Engineer: The target is a bacterial DUF5655 domain-containing protein: MVETQITIDSHFQGKGENVKVIYDRLLSSLRAFGHVHEAPKKGSIHLDHKSGFAGVYLRKNHILLHFRTEYAIDSSRIQKQQQLSARRFKHTVRLDGTSQIDSELLSWLKNAYLLAS

The starting minibinder is: QEPDPEEEFEAAYREFERRFRALAGGFGDDAIRIALDVAREYGHFYAKQEAYDELRRRGLSQELIDIFKREFKLFLEEYNQ

Backbone model:
Amino acid sequence: MVETQITIDSHFQGKGENVKVIYDRLLSSLRAFGHVHEAPKKGSIHLDHKSGFAGVYLRKNHILLHFRTEYAIDSSRIQKQQQLSARRFKHTVRLDGTSQIDSELLSWLKNAYLLAS
Amino acid sequence: QEPDPEEEFEAAYREFERRFRALAGGFGDDAIRIALDVAREYGHFYAKQEAYDELRRRGLSQELIDIFKREFKLFLEEYNQ
């Protein structure tokens, strides 16, 4: 029995059209840092440089974006924060629209990108 | 939407711990604990090479690292979230 094919496109099935718009803008913005590989998983699209730096969880009308940094971010935009070790923190940010992909978010994601060397 | 990724992570991690402890008997409790901590830290982002590098930095034997590599890959495939 062959398992269901997991692709980037399959993650958008049943999602609002705005979710793809947000995702495409996010990916385009991140590719300004350098190469980004899309690694689809069963429940998410993970984004890799040399190593994984972010996880994208698509919901009906928004995105939950996971990423890791060397510091705990102090911002109301962080919905969830988990310390993974002394110098590594996993954060969750909710994205409802492309306007939230701003310079602040991108500065956090640049730290995540560079950590994945 | 259906599986909670944190629940899936913990379930896969529990099976990894069970398998790894069974295979790594005889390498010492400290080395096993270090490997388990590294698996938990680096598993969330599928950071295989970083995990392996950290084990080498921590001085684990290559034999134990090779066991870790096989079991960690299976763990990540089971997590798959």

Analyst: Every structure here, and every gain, loss or tie, is a computational estimate rather than a measurement.

Engineer: Up, down or flat: how does E6K/E41D/N80S affect predicted binding?

Analyst: Sharply down, with no reliable bound structure. In the starting design, our first template, E6 on helix 1 grazes target K80 and K90, E41 on helix 2 hydrogen-bonds to target S85, and N80 in the tail bonds to the backbone of target K42. The new lysine may repel the target's lysines, and the two shorter side chains may fall short of their partners, but these effects cannot be separated.

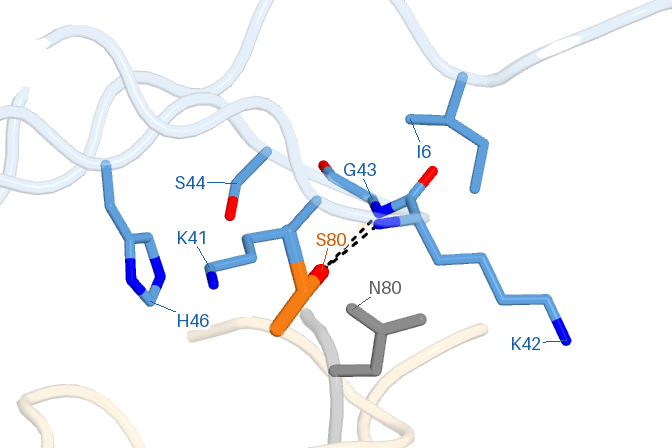
N80S near target K41, K42, G43 and S44, with the old side chain gray, the new one orange and target residues blue. Throughout, dashed lines are the polar contacts of just the one model drawn; the discussion ignores those that don't recur across predictions.

Engineer: Is the expected effect of E6S/H44Q/F45T on affinity enhancing, neutral or detrimental?

Analyst: Strongly detrimental. In the template's loop after helix 2, H44 rests against target L84 and K90 and hydrogen-bonds to the latter, while F45 nestles among target G52, F53, A54, H66, F67, R68 and K90. The variant cannot be placed with confidence. Threonine probably fills that pocket poorly, though the other edits may contribute.

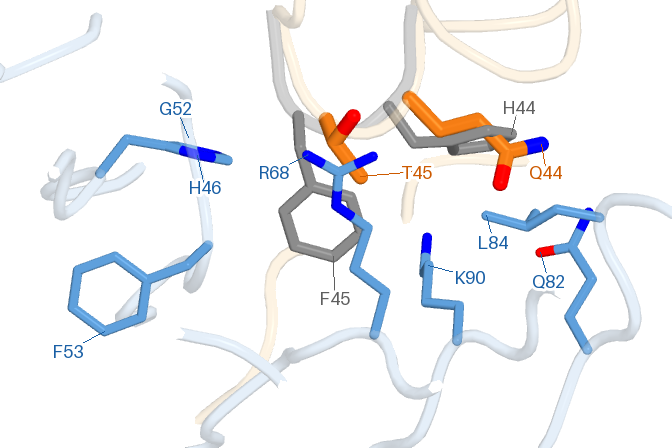
F45T and H44Q overlaid on the template's pose, near target F53, R68, L84 and K90.

Engineer: Is P5N/F45V predicted to harm binding?

Analyst: Yes, severely, and no dependable complex emerges. The template's P5, on helix 1, lies against target Y57, a contact that polar asparagine may suit less well. Valine keeps binder position 45 hydrophobic but probably cannot span the pocket as a ring does.

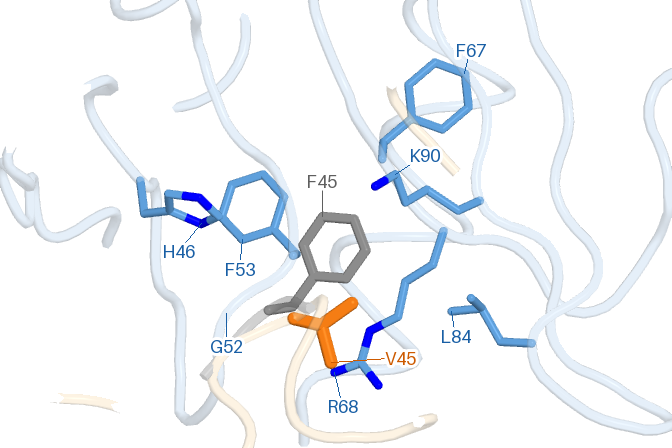
F45V overlaid on the template's pose, near target G52, F53, F67 and R68.

Engineer: Does E6D/D30R send predicted binding up, down or leave it flat?

Analyst: Up, and this becomes the template. Where binder E6 only brushes target K80 and K90, D6 forms salt bridges with both, so the shorter acid seems to place its charge better. Binder E2 also gains contact with target R59. Position 30, on helix 2, has no stable target contact before or after, making E6D the likelier cause, though it is not tested alone.

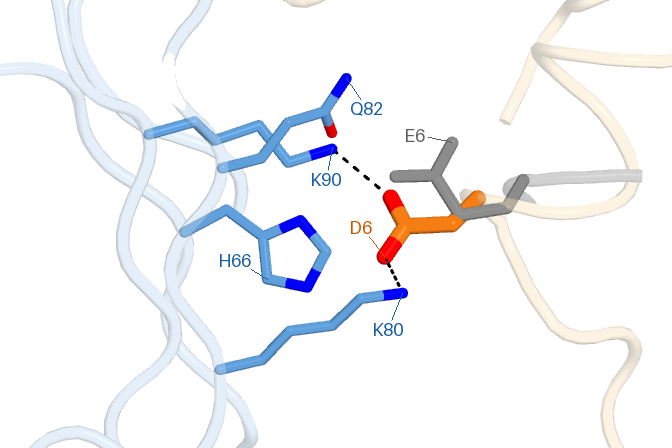
E6D with target H66, K80, Q82 and K90.

Engineer: How would you classify the modelled effect of P3D/D6E/Y42E on affinity?

Analyst: Highly detrimental, leaving the binding mode uncertain. It replaces the binder aspartate that bridges target K80 and K90. The template's P3, near the N-terminus, only skims target R59, and Y42 on helix 2 only skims target R68, so those two contacts explain little of the drop.

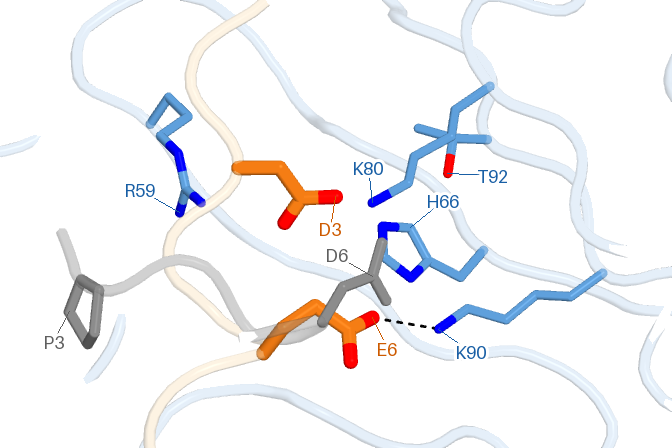
D6E and P3D with target R59, K80 and K90.

Engineer: Should we expect E2R/F45Q/E50Q to hurt binding?

Analyst: Yes, badly, and the variant has no trustworthy placement. Binder E2 lies against target R59, which an arginine could repel. F45Q puts a polar amide where the ring fills the pocket, and E50Q, on helix 3, removes the charge that pairs with target R68. Any of these could matter.

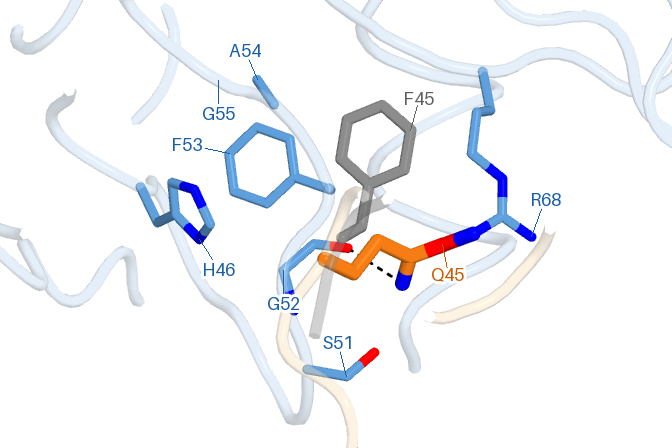
F45Q with target G52, F53, A54 and R68.

Engineer: Up, down or flat: where does predicted binding go with Y42D/Y46S?

Analyst: Far down. Binder D42 gains a salt bridge to target R68, but S46 in the loop hardly reaches target K41 and H46, which the tyrosine leans on. Contacts appear with target Q82, L84 and S85, while binder H44 loses its hydrogen bond to target K90 and binder N80 loses one to target K42. The new contacts apparently fail to offset the losses.

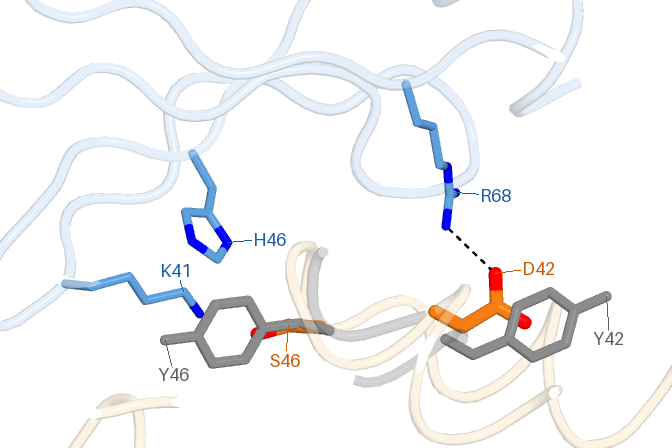
Y46S and Y42D with target K41, H46 and R68.

Engineer: Classify H44Y/Q81M for computed affinity: enhancing, neutral or detrimental?

Analyst: Detrimental. Binder Y44 still sits against target L84 and K90, but its hydrogen bond goes to target Q82 instead of K90. At the binder's C-terminus, M81 touches target G43 and bonds through its backbone to target S44, H46 and Y57, yet lacks Q81's backbone-to-backbone bond with S44. The replacement bonds may be less favorable, but the contacts give no clear cause.

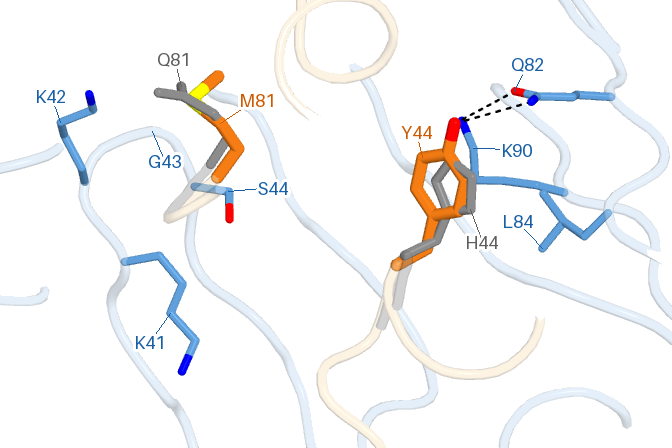
Q81M and H44Y with target G43, S44, Q82, L84 and K90.

Engineer: Is D6E/G43A expected to be harmful to binding?

Analyst: Yes, harmful. Binder E6 loses both salt bridges and merely grazes target K80, and binder E2 leaves target R59. Binder position 43, on helix 2, makes no lasting target contact either way. This supports the idea that the acid's length matters at position 6, although alanine could also strain the turn into the loop.

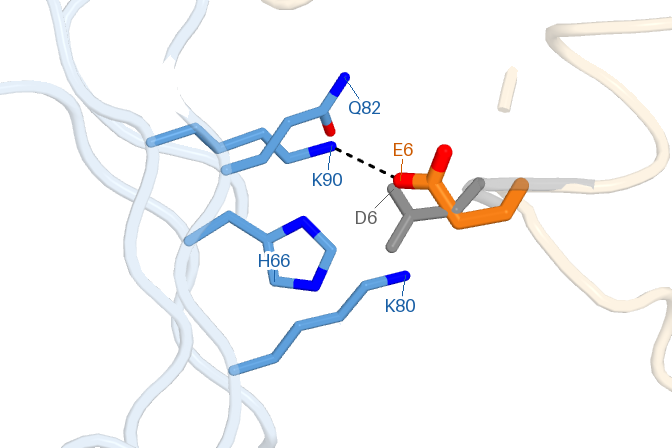
D6E with target H66, K80, Q82 and K90.

Engineer: Is modelled binding up, down or flat with E41L/Y42R?

Analyst: Steeply down, with no convincing bound arrangement. Leucine's side chain cannot reproduce the hydrogen bond from binder E41 to target S85, and arginine at binder position 42 would bring positive charge near target R68. Both are plausible costs.

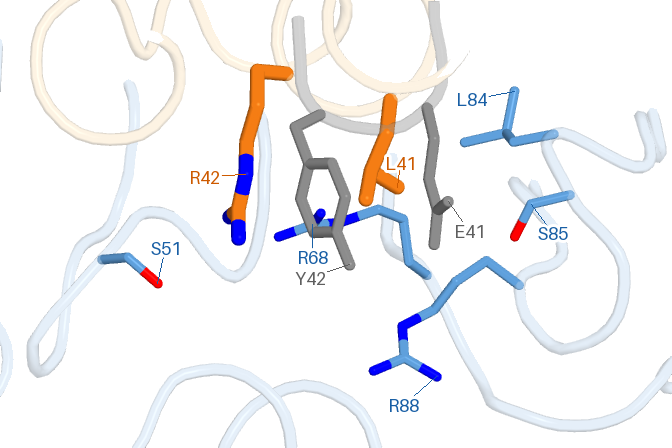
E41L and Y42R with target R68, L84, S85 and R88.

Engineer: Is A47N/E54D/L60I enhancing, neutral or detrimental for predicted affinity?

Analyst: Enhancing, and it becomes the template. In the binder's loop, A47 scarcely meets target S51 and R68, whereas N47 hydrogen-bonds to both and to the backbone of target G52. An amide both donates and accepts hydrogen bonds, which suits this polar patch. Binder E50 loses its packing against target S51. Positions 54, on helix 3, and 60, in a later loop, have no stable target contact, so A47N is the probable contributor, though it is not isolated.

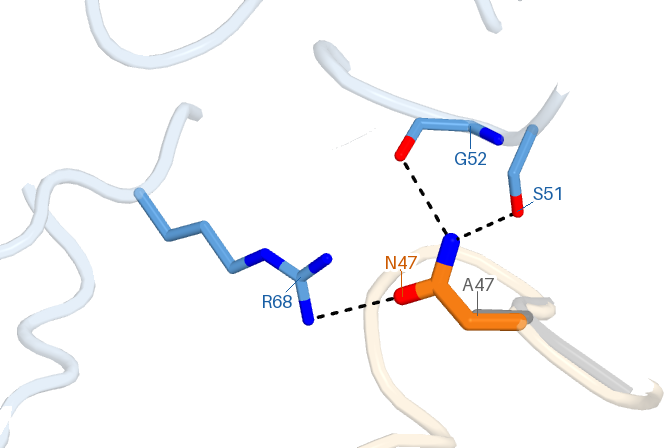
A47N with target S51, G52 and R68.

Engineer: Do the predictions suggest that R70E/K73Y harms binding?

Analyst: No, it looks about neutral, and the template stays. Both positions are on the binder's helix 4 and make no persistent target contact before or after, which may be why even a charge reversal is tolerated.

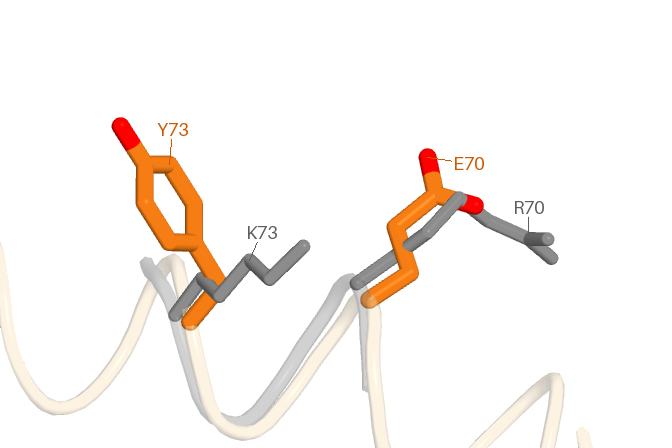
R70E and K73Y, with no target residue close enough to draw.

Engineer: Up, down or flat: what is expected of binding with P5Y/D6T/E50W?

Analyst: Down by a wide margin, with no reliable docking. The template's P5 fits against target Y57 and H66, where tyrosine may be too bulky. Threonine lacks the charge that binder D6 offers target K80 and K90, and tryptophan puts a large ring where binder E50 hydrogen-bonds to target S51. Their separate costs are unknown.

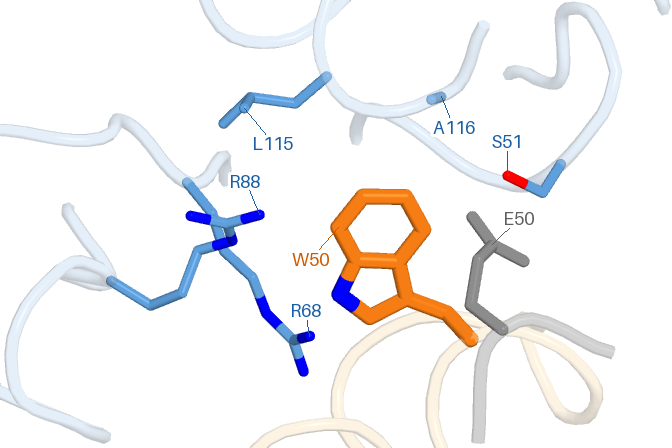
E50W with target S51, R68, R88 and A116.

Engineer: How does E2H/D6E/E50G classify for predicted affinity?

Analyst: Strongly detrimental, and the complex is uncertain. Binder position 2 gives up its negative charge beside target R59, position 6 returns to the longer acid, and glycine leaves position 50 without a side chain for target S51. Glycine might also loosen helix 3.

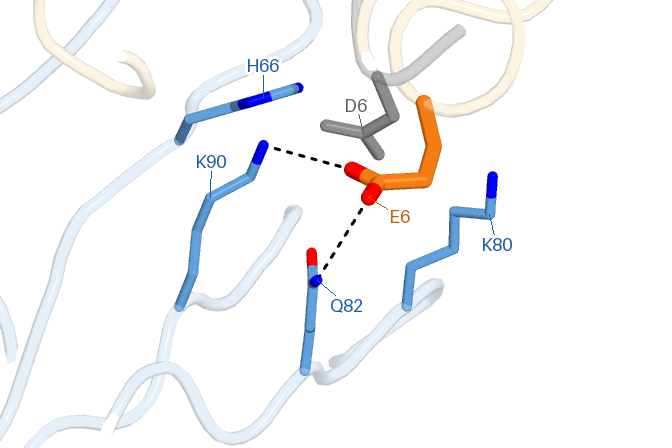
D6E beside target H66, K80, Q82 and K90.

Engineer: Is E41P/F45H predicted to damage binding?

Analyst: Yes, heavily, with no credible placement on the target. Proline removes the binder side chain that meets target S85 and may distort helix 2. Histidine keeps a ring at binder position 45, but a smaller, more polar one that may suit the pocket less well.

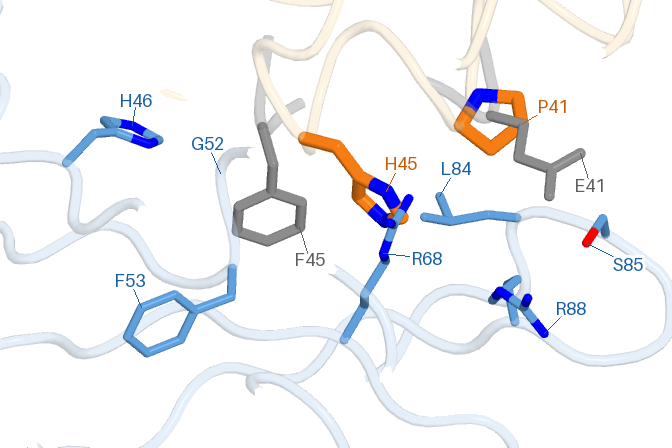
F45H and E41P overlaid on the template's pose, near target F53, R68, L84 and S85.

Engineer: With E2Q/F45Y/Y46N, is computed binding up, down or flat?

Analyst: Far down. Binder Q2 hydrogen-bonds to target R59. Y45 stays in the pocket and bonds to the backbone of target H66, but loses target F67 and K90, while binder N46 only brushes target K41 and H46. Despite some new contacts elsewhere, binder N47 loses its bond to target R68, and binder N80 its bonds to target K42. The added hydroxyl, the missing ring at 46, or both may shift the loop.

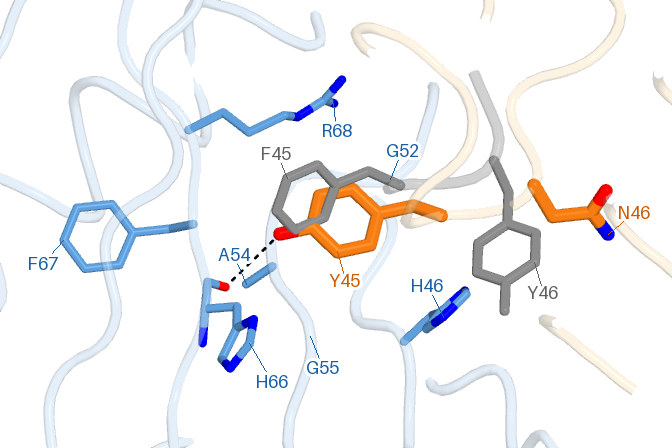
F45Y and Y46N with target H46, G52, H66, F67 and R68.

Engineer: Enhancing, neutral or detrimental: what does Y46K/N80T do to modelled affinity?

Analyst: It is very detrimental. Binder K46 keeps contact with target H46 but loses target K41, perhaps through charge repulsion. Binder T80 holds target K42 and G43 through backbone bonds alone. Contacts form with target Q82, L84 and S85, but binder N47 loses its bonds to target S51 and R68, and F45 leaves target K90, suggesting a disturbance along the loop.

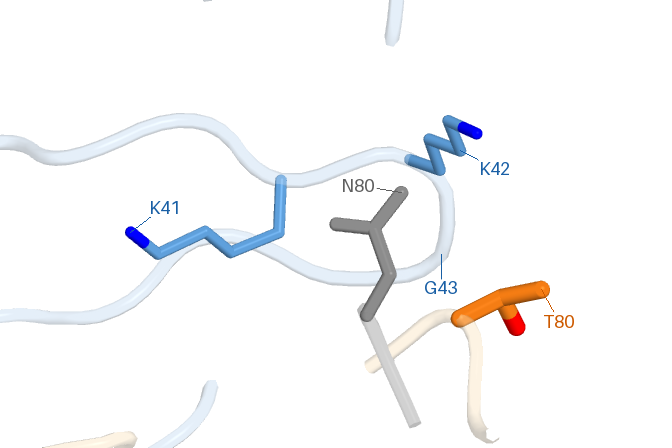
N80T with target K41, K42 and G43.

Engineer: Would P3A/F45R/Y46F be expected to harm binding?

Analyst: Yes, greatly, and no bound structure is dependable. Arginine at binder position 45 would bring positive charge into a pocket bordered by target R68 and K90. P3A alters only a glancing contact with target R59, and Y46F keeps its ring, so F45R is the main suspect, though the others are not cleared.

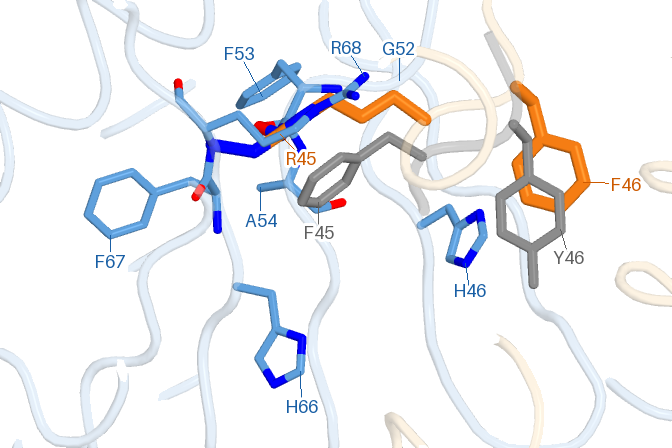
F45R and Y46F with target H46, F53, F67 and R68.

Engineer: Which design comes out best overall?

Analyst: The one carrying E6D/D30R/A47N/E54D/L60I, which is predicted to bind far better than the start and has a confidently modelled interface: QEPDPDEEFEAAYREFERRFRALAGGFGDRAIRIALDVAREYGHFYNKQEAYDDLRRRGISQELIDIFKREFKLFLEEYNQ

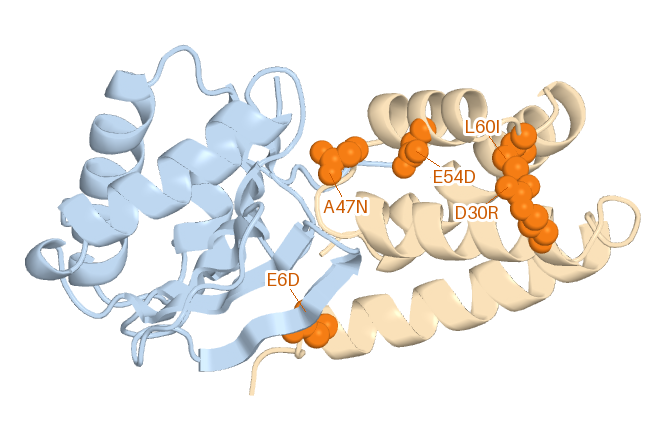
The final complex, with the target pale blue, the binder pale orange and the side chains changed from the start as orange spheres.

Engineer: What does this target want from a binder?

Analyst: The predictions favor an interface centered on binder loop 44 to 47: histidine against target L84 and K90, phenylalanine in the pocket around target F53 and F67, tyrosine against target K41 and H46, and asparagine bonding to target S51, G52 and R68.

Around that loop they favor acids, with a short aspartate at 6 for target K80 and K90, and glutamates at 2, 41 and 50 for target R59, S85 and S51 respectively. Compact P5 lies against target Y57 and H66, while binder Y79, N80 and Q81 supply hydrogen bonds to target Y57, K42 and S44, several through backbone atoms.

They argue against replacing F45, removing the ring at 46, lengthening the acid at 6, or placing positive charge beside the target's lysines and arginines. Because every variant combines edits, each single-position preference remains an inference.